# Side-chain swaps in a minibinder for an acyl carrier protein

The target is an acyl carrier protein from Acidimicrobiia.

Target sequence: MKTLTNEAANAIVVEAICAVAPDTANELAGIGLDQDVFQALELDSMDHVNVITRIWEETGIEIAERDYGRLRTLDSLTTFLISAMGSGSERPKSV

Starting binder: RLRERIERRRAMLERKKDADIEAYADLMEAFEEIAELKLEGERKGELTEEEERRLEDALARYRRAFIRVMRAYKEQRAAQ

Modelled complex:
Amino acid sequence: MKTLTNEAANAIVVEAICAVAPDTANELAGIGLDQDVFQALELDSMDHVNVITRIWEETGIEIAERDYGRLRTLDSLTTFLISAMGSGSERPKSV
Amino acid sequence: RLRERIERRRAMLERKKDADIEAYADLMEAFEEIAELKLEGERKGELTEEEERRLEDALARYRRAFIRVMRAYKEQRAAQ
């Protein structure tokens, strides 16, 4: 059974945040895993949506808008990715 | 720092302006209101409760419009 490690999932989340807001990279390492990372980096809902959609673009995992509120920490995003990747990674339907 | 983030976001939004013209217009209207409120809050140190409500409403409008723009953008890519 293939599972995504915490480290690999965390790296995906970190890279998405750094791609959206590269000026925060130095601060990101000091933020606790259970801390609201968007609030700590002074990132707003615009940045939050950008990060979530970039993860959607890279992994194919679509995140419902109703889940955005609980996906604000490195822990929650990492756990979400591990769960979604472990339960079934599906490509978007394409030709 | 704040001004740099605003300019970076404006440039990113510009790259998507053709995906859905009406959603993009809604997106930019919300974006500019958010930028004005954030710069005002930085200047005076704090927003009033009414300005905080306006900011939250504008953020919600931005989020919804952005998802619509991104949906159209992804459909354009899928058609290629």

All structures and binding effects here are computed, and only experiments could confirm them.

## 1. I67L

The I67L variant of the binder gains predicted affinity. The starting design has no reliable modelled position on the target, whereas this one settles with L67, on its third helix, against target V49 and E65. Leucine branches farther from the backbone than isoleucine and may fit better, though there are no earlier contacts to compare. This design becomes the running best.

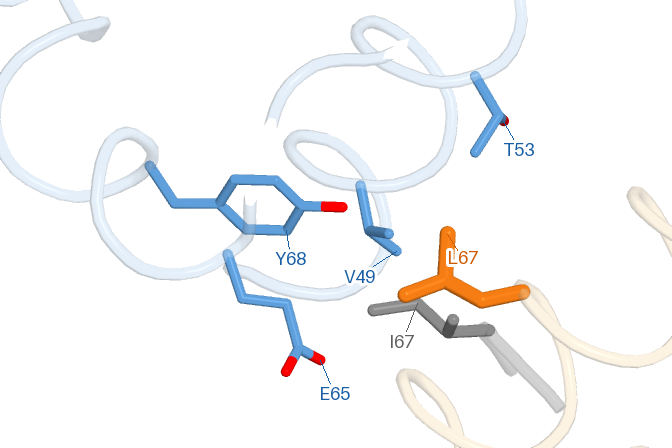
I67L with target V49, T53, E65 and Y68, showing the old side chain in gray, the new one in orange and target residues in blue. Here and below, any dashes link polar atoms that lie close in one sampled model; the discussion ignores those that don't recur across predictions.

## 2. F31W and R63K

Introducing F31W and R63K decreases the binder's predicted affinity. Beforehand, F31 on helix 2 rests against target M46, while R63 on helix 3 lies against target V49 and forms a salt bridge with E65. Afterward, the binder cannot be placed with confidence. Either the bulkier ring or the shorter positive side chain could be responsible, and neither is kept.

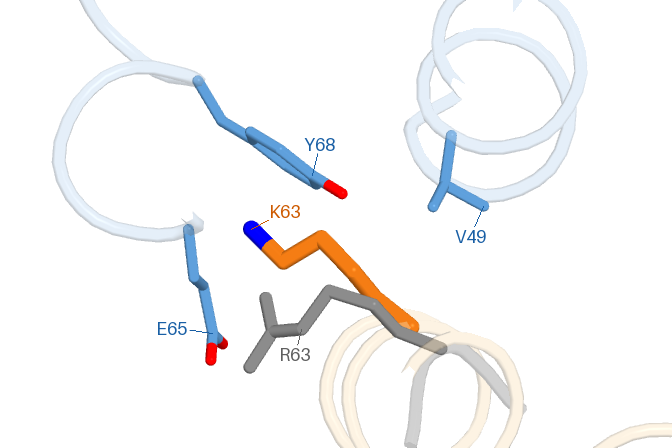
R63K with target V49, E65 and Y68.

## 3. R9K and Y73F

The variant with R9K and Y73F looks, in the predictions, like neither a better nor a worse binder than the running best. On helix 1, lysine preserves arginine's contact with target M46 and its salt bridge to D47. On helix 3, either ring at position 73 only grazes target E57. Binder R77 gains a salt bridge to that glutamate without apparent benefit, and the running best stands.

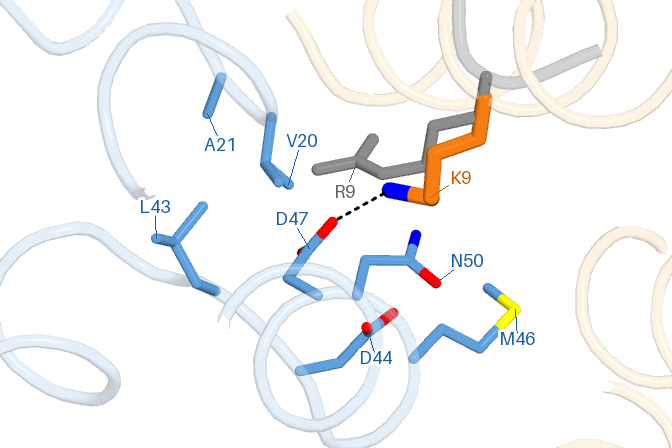
R9K among target residues including D44, M46 and D47.

## 4. L59Y

L59Y versus the running best: the predicted binding advantage goes to the variant. Leucine at this helix 3 position touches only target M46. Tyrosine lies along target D44, S45 and M46 and hydrogen-bonds to D44. A ring tipped with a hydroxyl plausibly suits this spot, where a greasy side chain sits close to an acidic one. The swap carries forward.

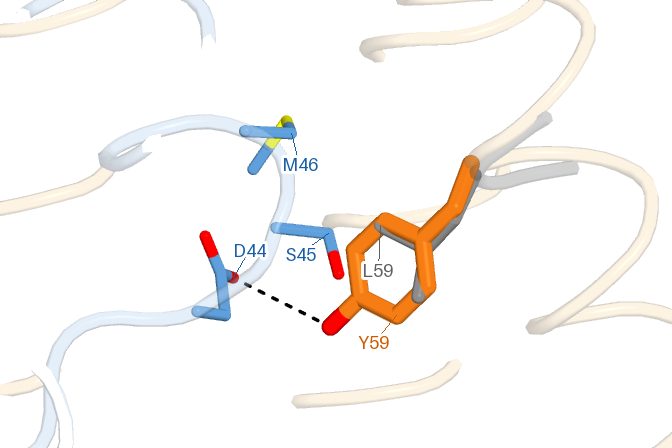
L59Y beside target D44, S45 and M46.

## 5. F31H and L67M

After F31H and L67M, the binder is expected to bind more loosely. The smaller, more polar H31 scarcely reaches target M46, which phenylalanine covered. M67 only brushes target E65 and Y68, where leucine sat against E65. Binder Y59 and R63 also lose contact with target S45 and Y68, respectively, and binder R71 loses its salt bridge to target E62. The loosening cannot be assigned to one swap, and both are dropped.

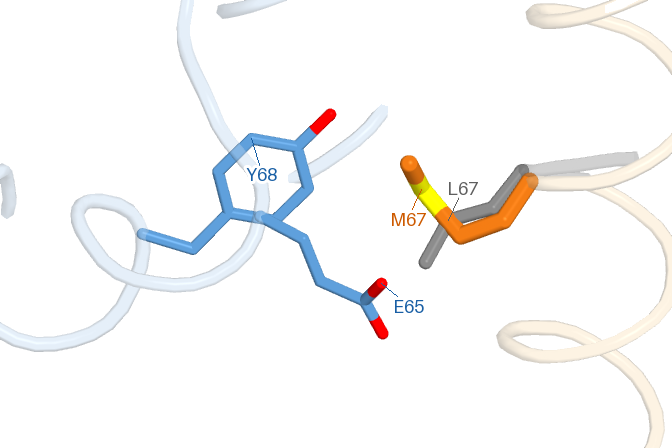
L67M near target E65 and Y68, with the old binder overlaid on the new pose.

## 6. K38E and Q76R

The variant with K38E and Q76R loses predicted affinity. K38 on helix 2 forms a salt bridge with target D44, and glutamate puts a negative charge beside that acid instead. Position 76 on helix 3 makes no lasting target contact either way, so repulsion at 38 is the likelier cause, though it is not tested alone. Binder R5 also loses its bridge to target D23. Neither swap stays.

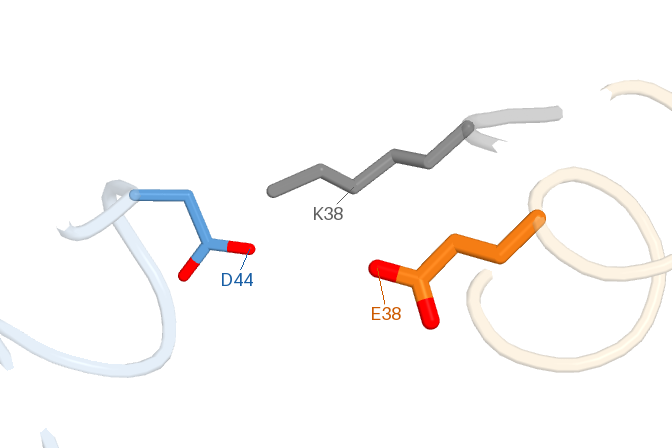
K38E next to target D44.

## 7. R9K and F66M

Introducing R9K and F66M greatly increases predicted affinity. Binder K9 keeps the salt bridge to target D47 but gives up the D44 bridge and M46 contact that arginine makes in the running best. On helix 3, M66 retains phenylalanine's contacts with target V49 and T53 but not N50. Binder R63 gains packing against target E65.

These contacts do not readily explain so large a gain. Flexible methionine may fit the target helix better than a rigid ring, but the swaps come as a pair, and both carry forward.

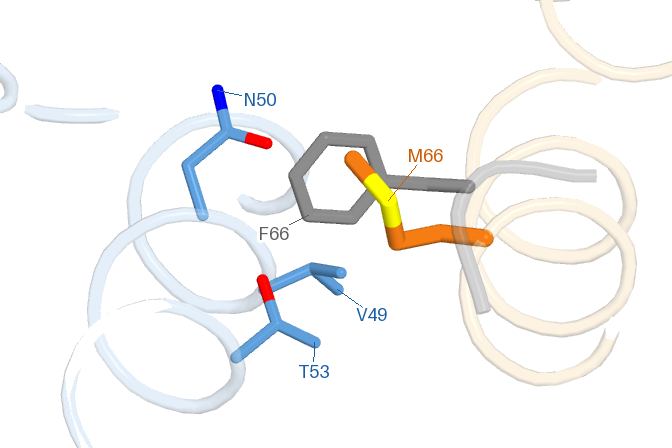
F66M with target V49, N50 and T53.

## 8. M66N

As modelled, the M66N variant looks like a worse binder than the running best. Asparagine still touches target V49, but replaces methionine's packing against target T53 with a hydrogen bond. That bond may not repay the cost of taking a polar amide out of water. The binder keeps M66.

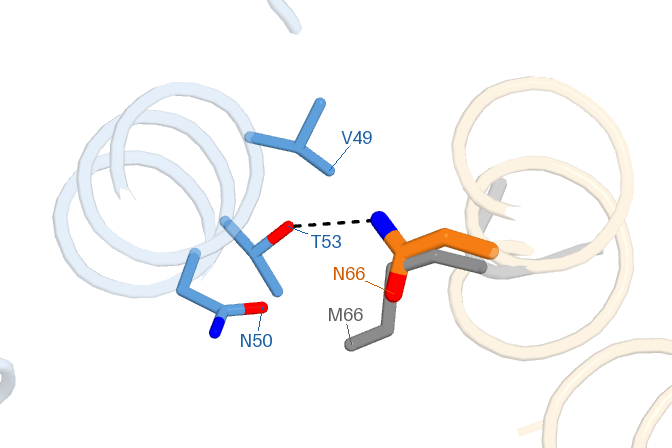
M66N with target V49, N50 and T53.

## 9. K38F

K38F versus the running best: predicted binding favors the running best. Phenylalanine lies against target D44 but cannot replace lysine's salt bridge to it. Elsewhere, binder K9 gains contact with target M46, while binder R5 loses its bridge to target D23. Together with design 6, this suggests that positive charge is what matters at position 38, and lysine stays.

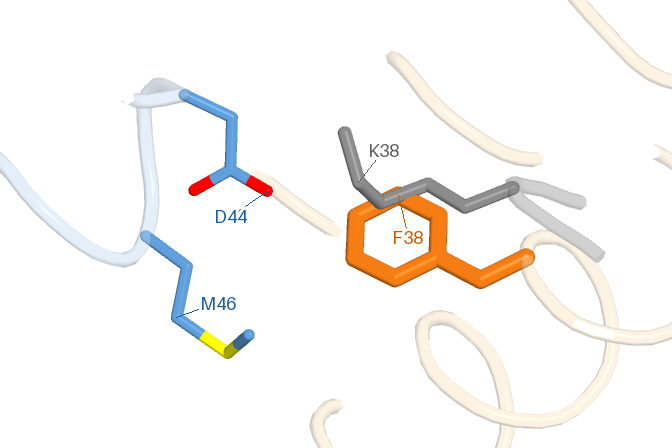
K38F near target D44 and M46.

## 10. Y59R

After Y59R, the binder is predicted to bind far more loosely. Tyrosine spans target D44, S45 and M46, whereas arginine touches and hydrogen-bonds to S45 alone. Despite its charge, it forms no salt bridge with D44. Binder Y62 also loses its packing against target N50. The ring's broad coverage seems hard to replace, and the swap is discarded.

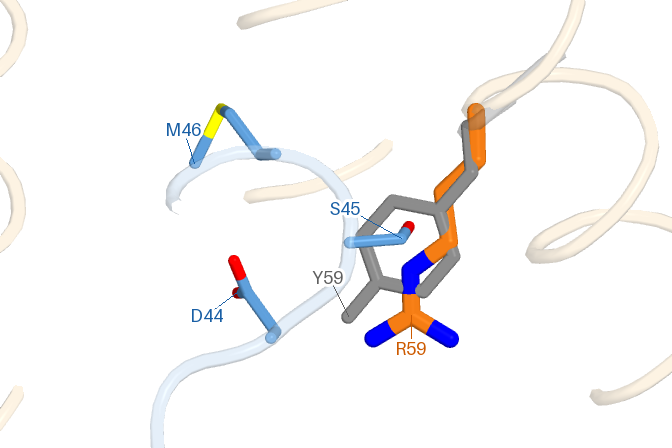
Y59R beside target D44, S45 and M46.

## 11. R15H and Y59R

The variant with R15H and Y59R loses a great deal of predicted affinity. On helix 1, R15H removes a positive charge near target R54 and leaves a histidine that just skims target E57. R59 now hardly touches target S45, and binder Y62 again loses packing against target N50. Any relief from repulsion appears too small to offset losing Y59. Neither swap is kept.

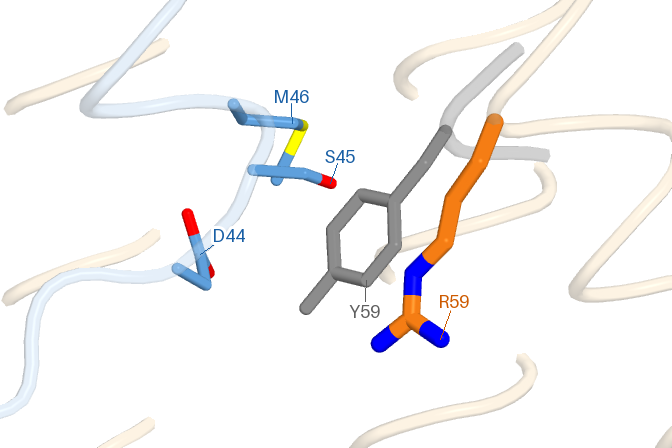
Y59R in this design, with target D44, S45 and M46.

## 12. R8H and F31W

Introducing R8H and F31W lowers the binder's computed affinity. On helix 1, H8 keeps arginine's contact with target P22 and adds a hydrogen bond to the backbone of target A19. W31 rests on target M46 as phenylalanine did, and binder K9 and M12 gain contacts with target M46 and A19, respectively. The contacts therefore leave the loss unexplained. The running best is unchanged.

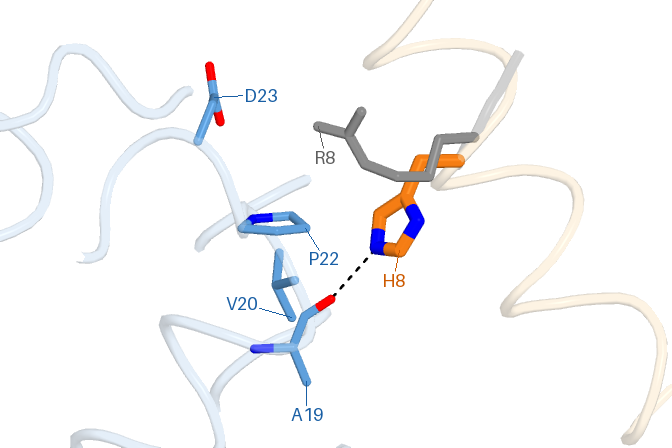
R8H with target A19, V20, P22 and D23.

## 13. R15Y and Y62L

The variant with R15Y and Y62L looks like a far worse binder than the running best in the predictions. Binder Y15 trades a like-charge approach to target R54 for a hydrogen bond to E57. On helix 3, however, Y62 covers target M46, V49 and N50 and hydrogen-bonds to N50, while leucine reaches only M46.

Binder Y59 also lets go of target D44, and binder R5 of target D23, although binder K9 picks up target D44 and M46. Losing Y62 is the likelier cause, but it is not isolated. Both swaps are dropped.

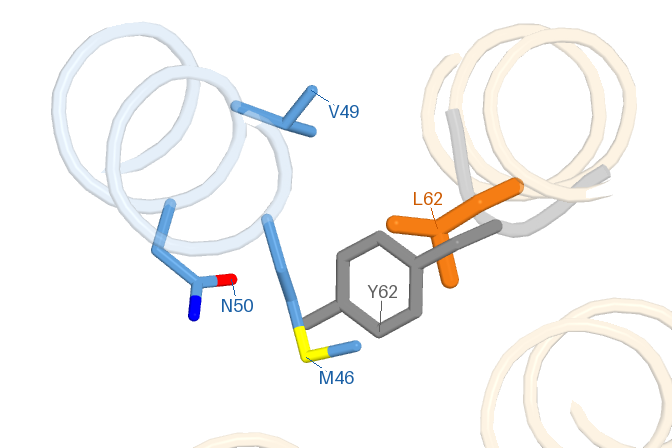
Y62L with target M46, V49 and N50.

## 14. Y62T and R64H

Y62T and R64H versus the running best: a large predicted binding advantage to the running best. The variant has no dependable bound arrangement to inspect. Before the swaps, R64 on helix 3 only grazes target E65, while Y62 spreads across target M46, V49 and N50. As in design 13, suspicion falls on shrinking the tyrosine, without proof. Neither swap carries forward.

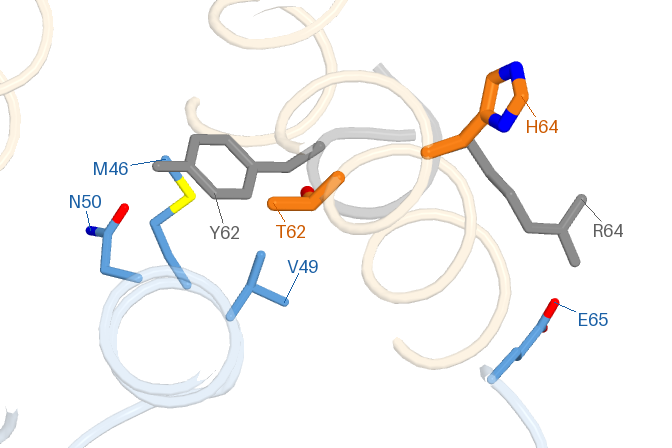
Y62T and R64H with target M46, V49, N50 and E65.

## 15. I34F and R64K

After I34F and R64K, the binder is expected to hold the target less tightly. K64 turns a glancing contact with target E65 into packing and a salt bridge. On helix 2, F34 keeps isoleucine's contact with target M46 and extends to D44. Binder K38 and Y59 both lose their bonds to that aspartate, perhaps crowded out by the new ring.

New contacts from binder R5, K9 and Y59 to the target's E42 backbone, D44 and V49, respectively, apparently do not compensate. The running best stands.

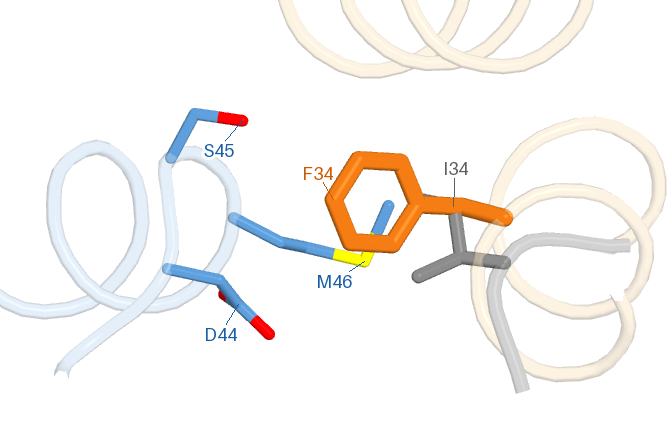
I34F near target D44, S45 and M46.

## 16. Y59L

The Y59L variant suffers a large loss of predicted affinity. Restoring the original leucine leaves only a contact with target S45, without tyrosine's hydrogen bond to D44 or its reach across D44 and M46. Binder Y62 and R63 lose packing against target N50 and E65, respectively, although binder R5 gains a hydrogen bond to the target's E42 backbone. Y59 may thus help seat its neighbors on helix 3, and it stays.

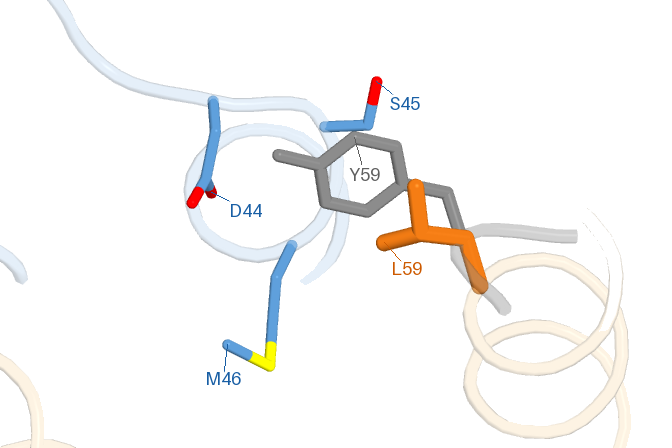
Y59L beside target D44, S45 and M46.

## 17. K9Y and K74M

Introducing K9Y and K74M sharply increases predicted affinity. Where binder K9 offers only a salt bridge to target D47, tyrosine hydrogen-bonds to that residue and nestles against V20, M46, D47 and N50. On helix 3, M74 keeps lysine's contact with target W56 and adds E57.

Binder R5 and R77 gain salt bridges to target D47 and E57, respectively, and binder R8 hydrogen-bonds to the backbone of target V20. The pair seems to add packing while nearby arginines supply the charge pairing. Both swaps carry forward, with their separate contributions unknown.

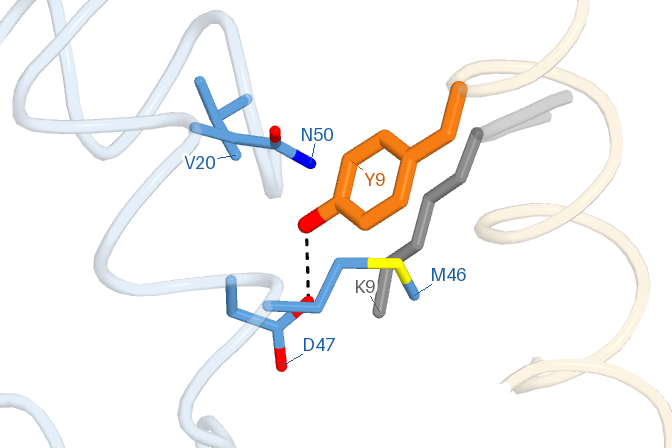
K9Y with target V20, M46, D47 and N50.

## 18. M12F

The M12F variant is predicted to be a worse binder than the running best. Methionine at this helix 1 position only brushes target V20, and phenylalanine makes similarly faint contact with target T53 and E57. Such marginal contacts offer no clear explanation. The binder keeps M12.

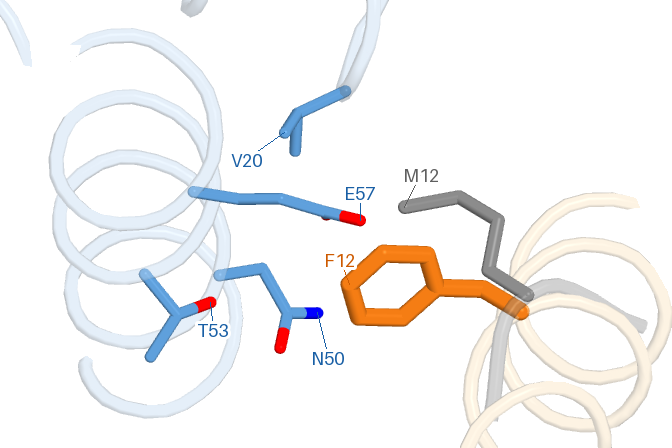
M12F with target V20, N50, T53 and E57.

## The best design

Design 17 is the best overall, with a confidently modelled interface and far better predicted binding than the start. Its net swaps are R9Y, L59Y, F66M, I67L and K74M.

Final binder: RLRERIERYRAMLERKKDADIEAYADLMEAFEEIAELKLEGERKGELTEEEERRLEDAYARYRRAMLRVMRAYMEQRAAQ

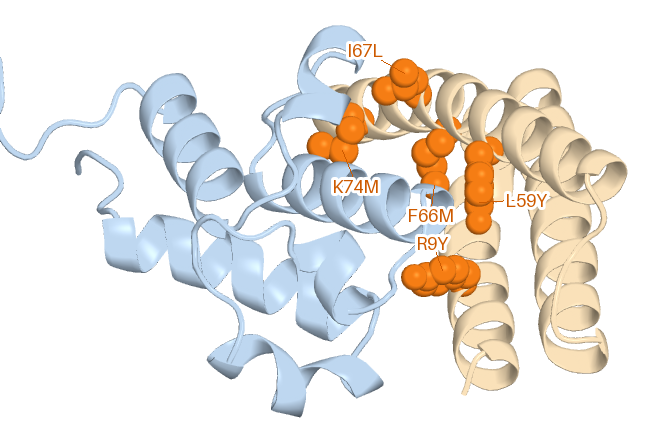
The final complex, with the target in pale blue, the binder in pale orange and side chains that differ from the start as orange spheres.

## What this target wants from a binder

The predictions favor surrounding target M46 with side chains that combine packing and hydrogen bonding. Binder Y9, Y59 and Y62 all touch it while bonding to target D47, D44 and N50, respectively, and binder F31 and I34 add nonpolar contact. The evidence is firmest for Y59, which is tested through single swaps.

Along helix 3, the favored design uses nonaromatic, hydrophobic side chains: M66 against target V49 and T53, and L67, M70 and M74 around target W56. Positive charges meet the surrounding acids. Binder K38 with target D44 is the best-supported pair, while binder R5 meets target D23 and D47, R63 meets E65, R71 meets E62, and K16 and R77 meet E57.

The predictions disfavor replacing binder Y59 with leucine or arginine, removing the positive charge at 38, and placing asparagine at 66 or phenylalanine at 12. Paired swaps also caution against shrinking Y62, enlarging I34, or exchanging F31 for histidine or tryptophan. Overall, they favor preserving the network around target D44 and M46 over adding a contact at its expense.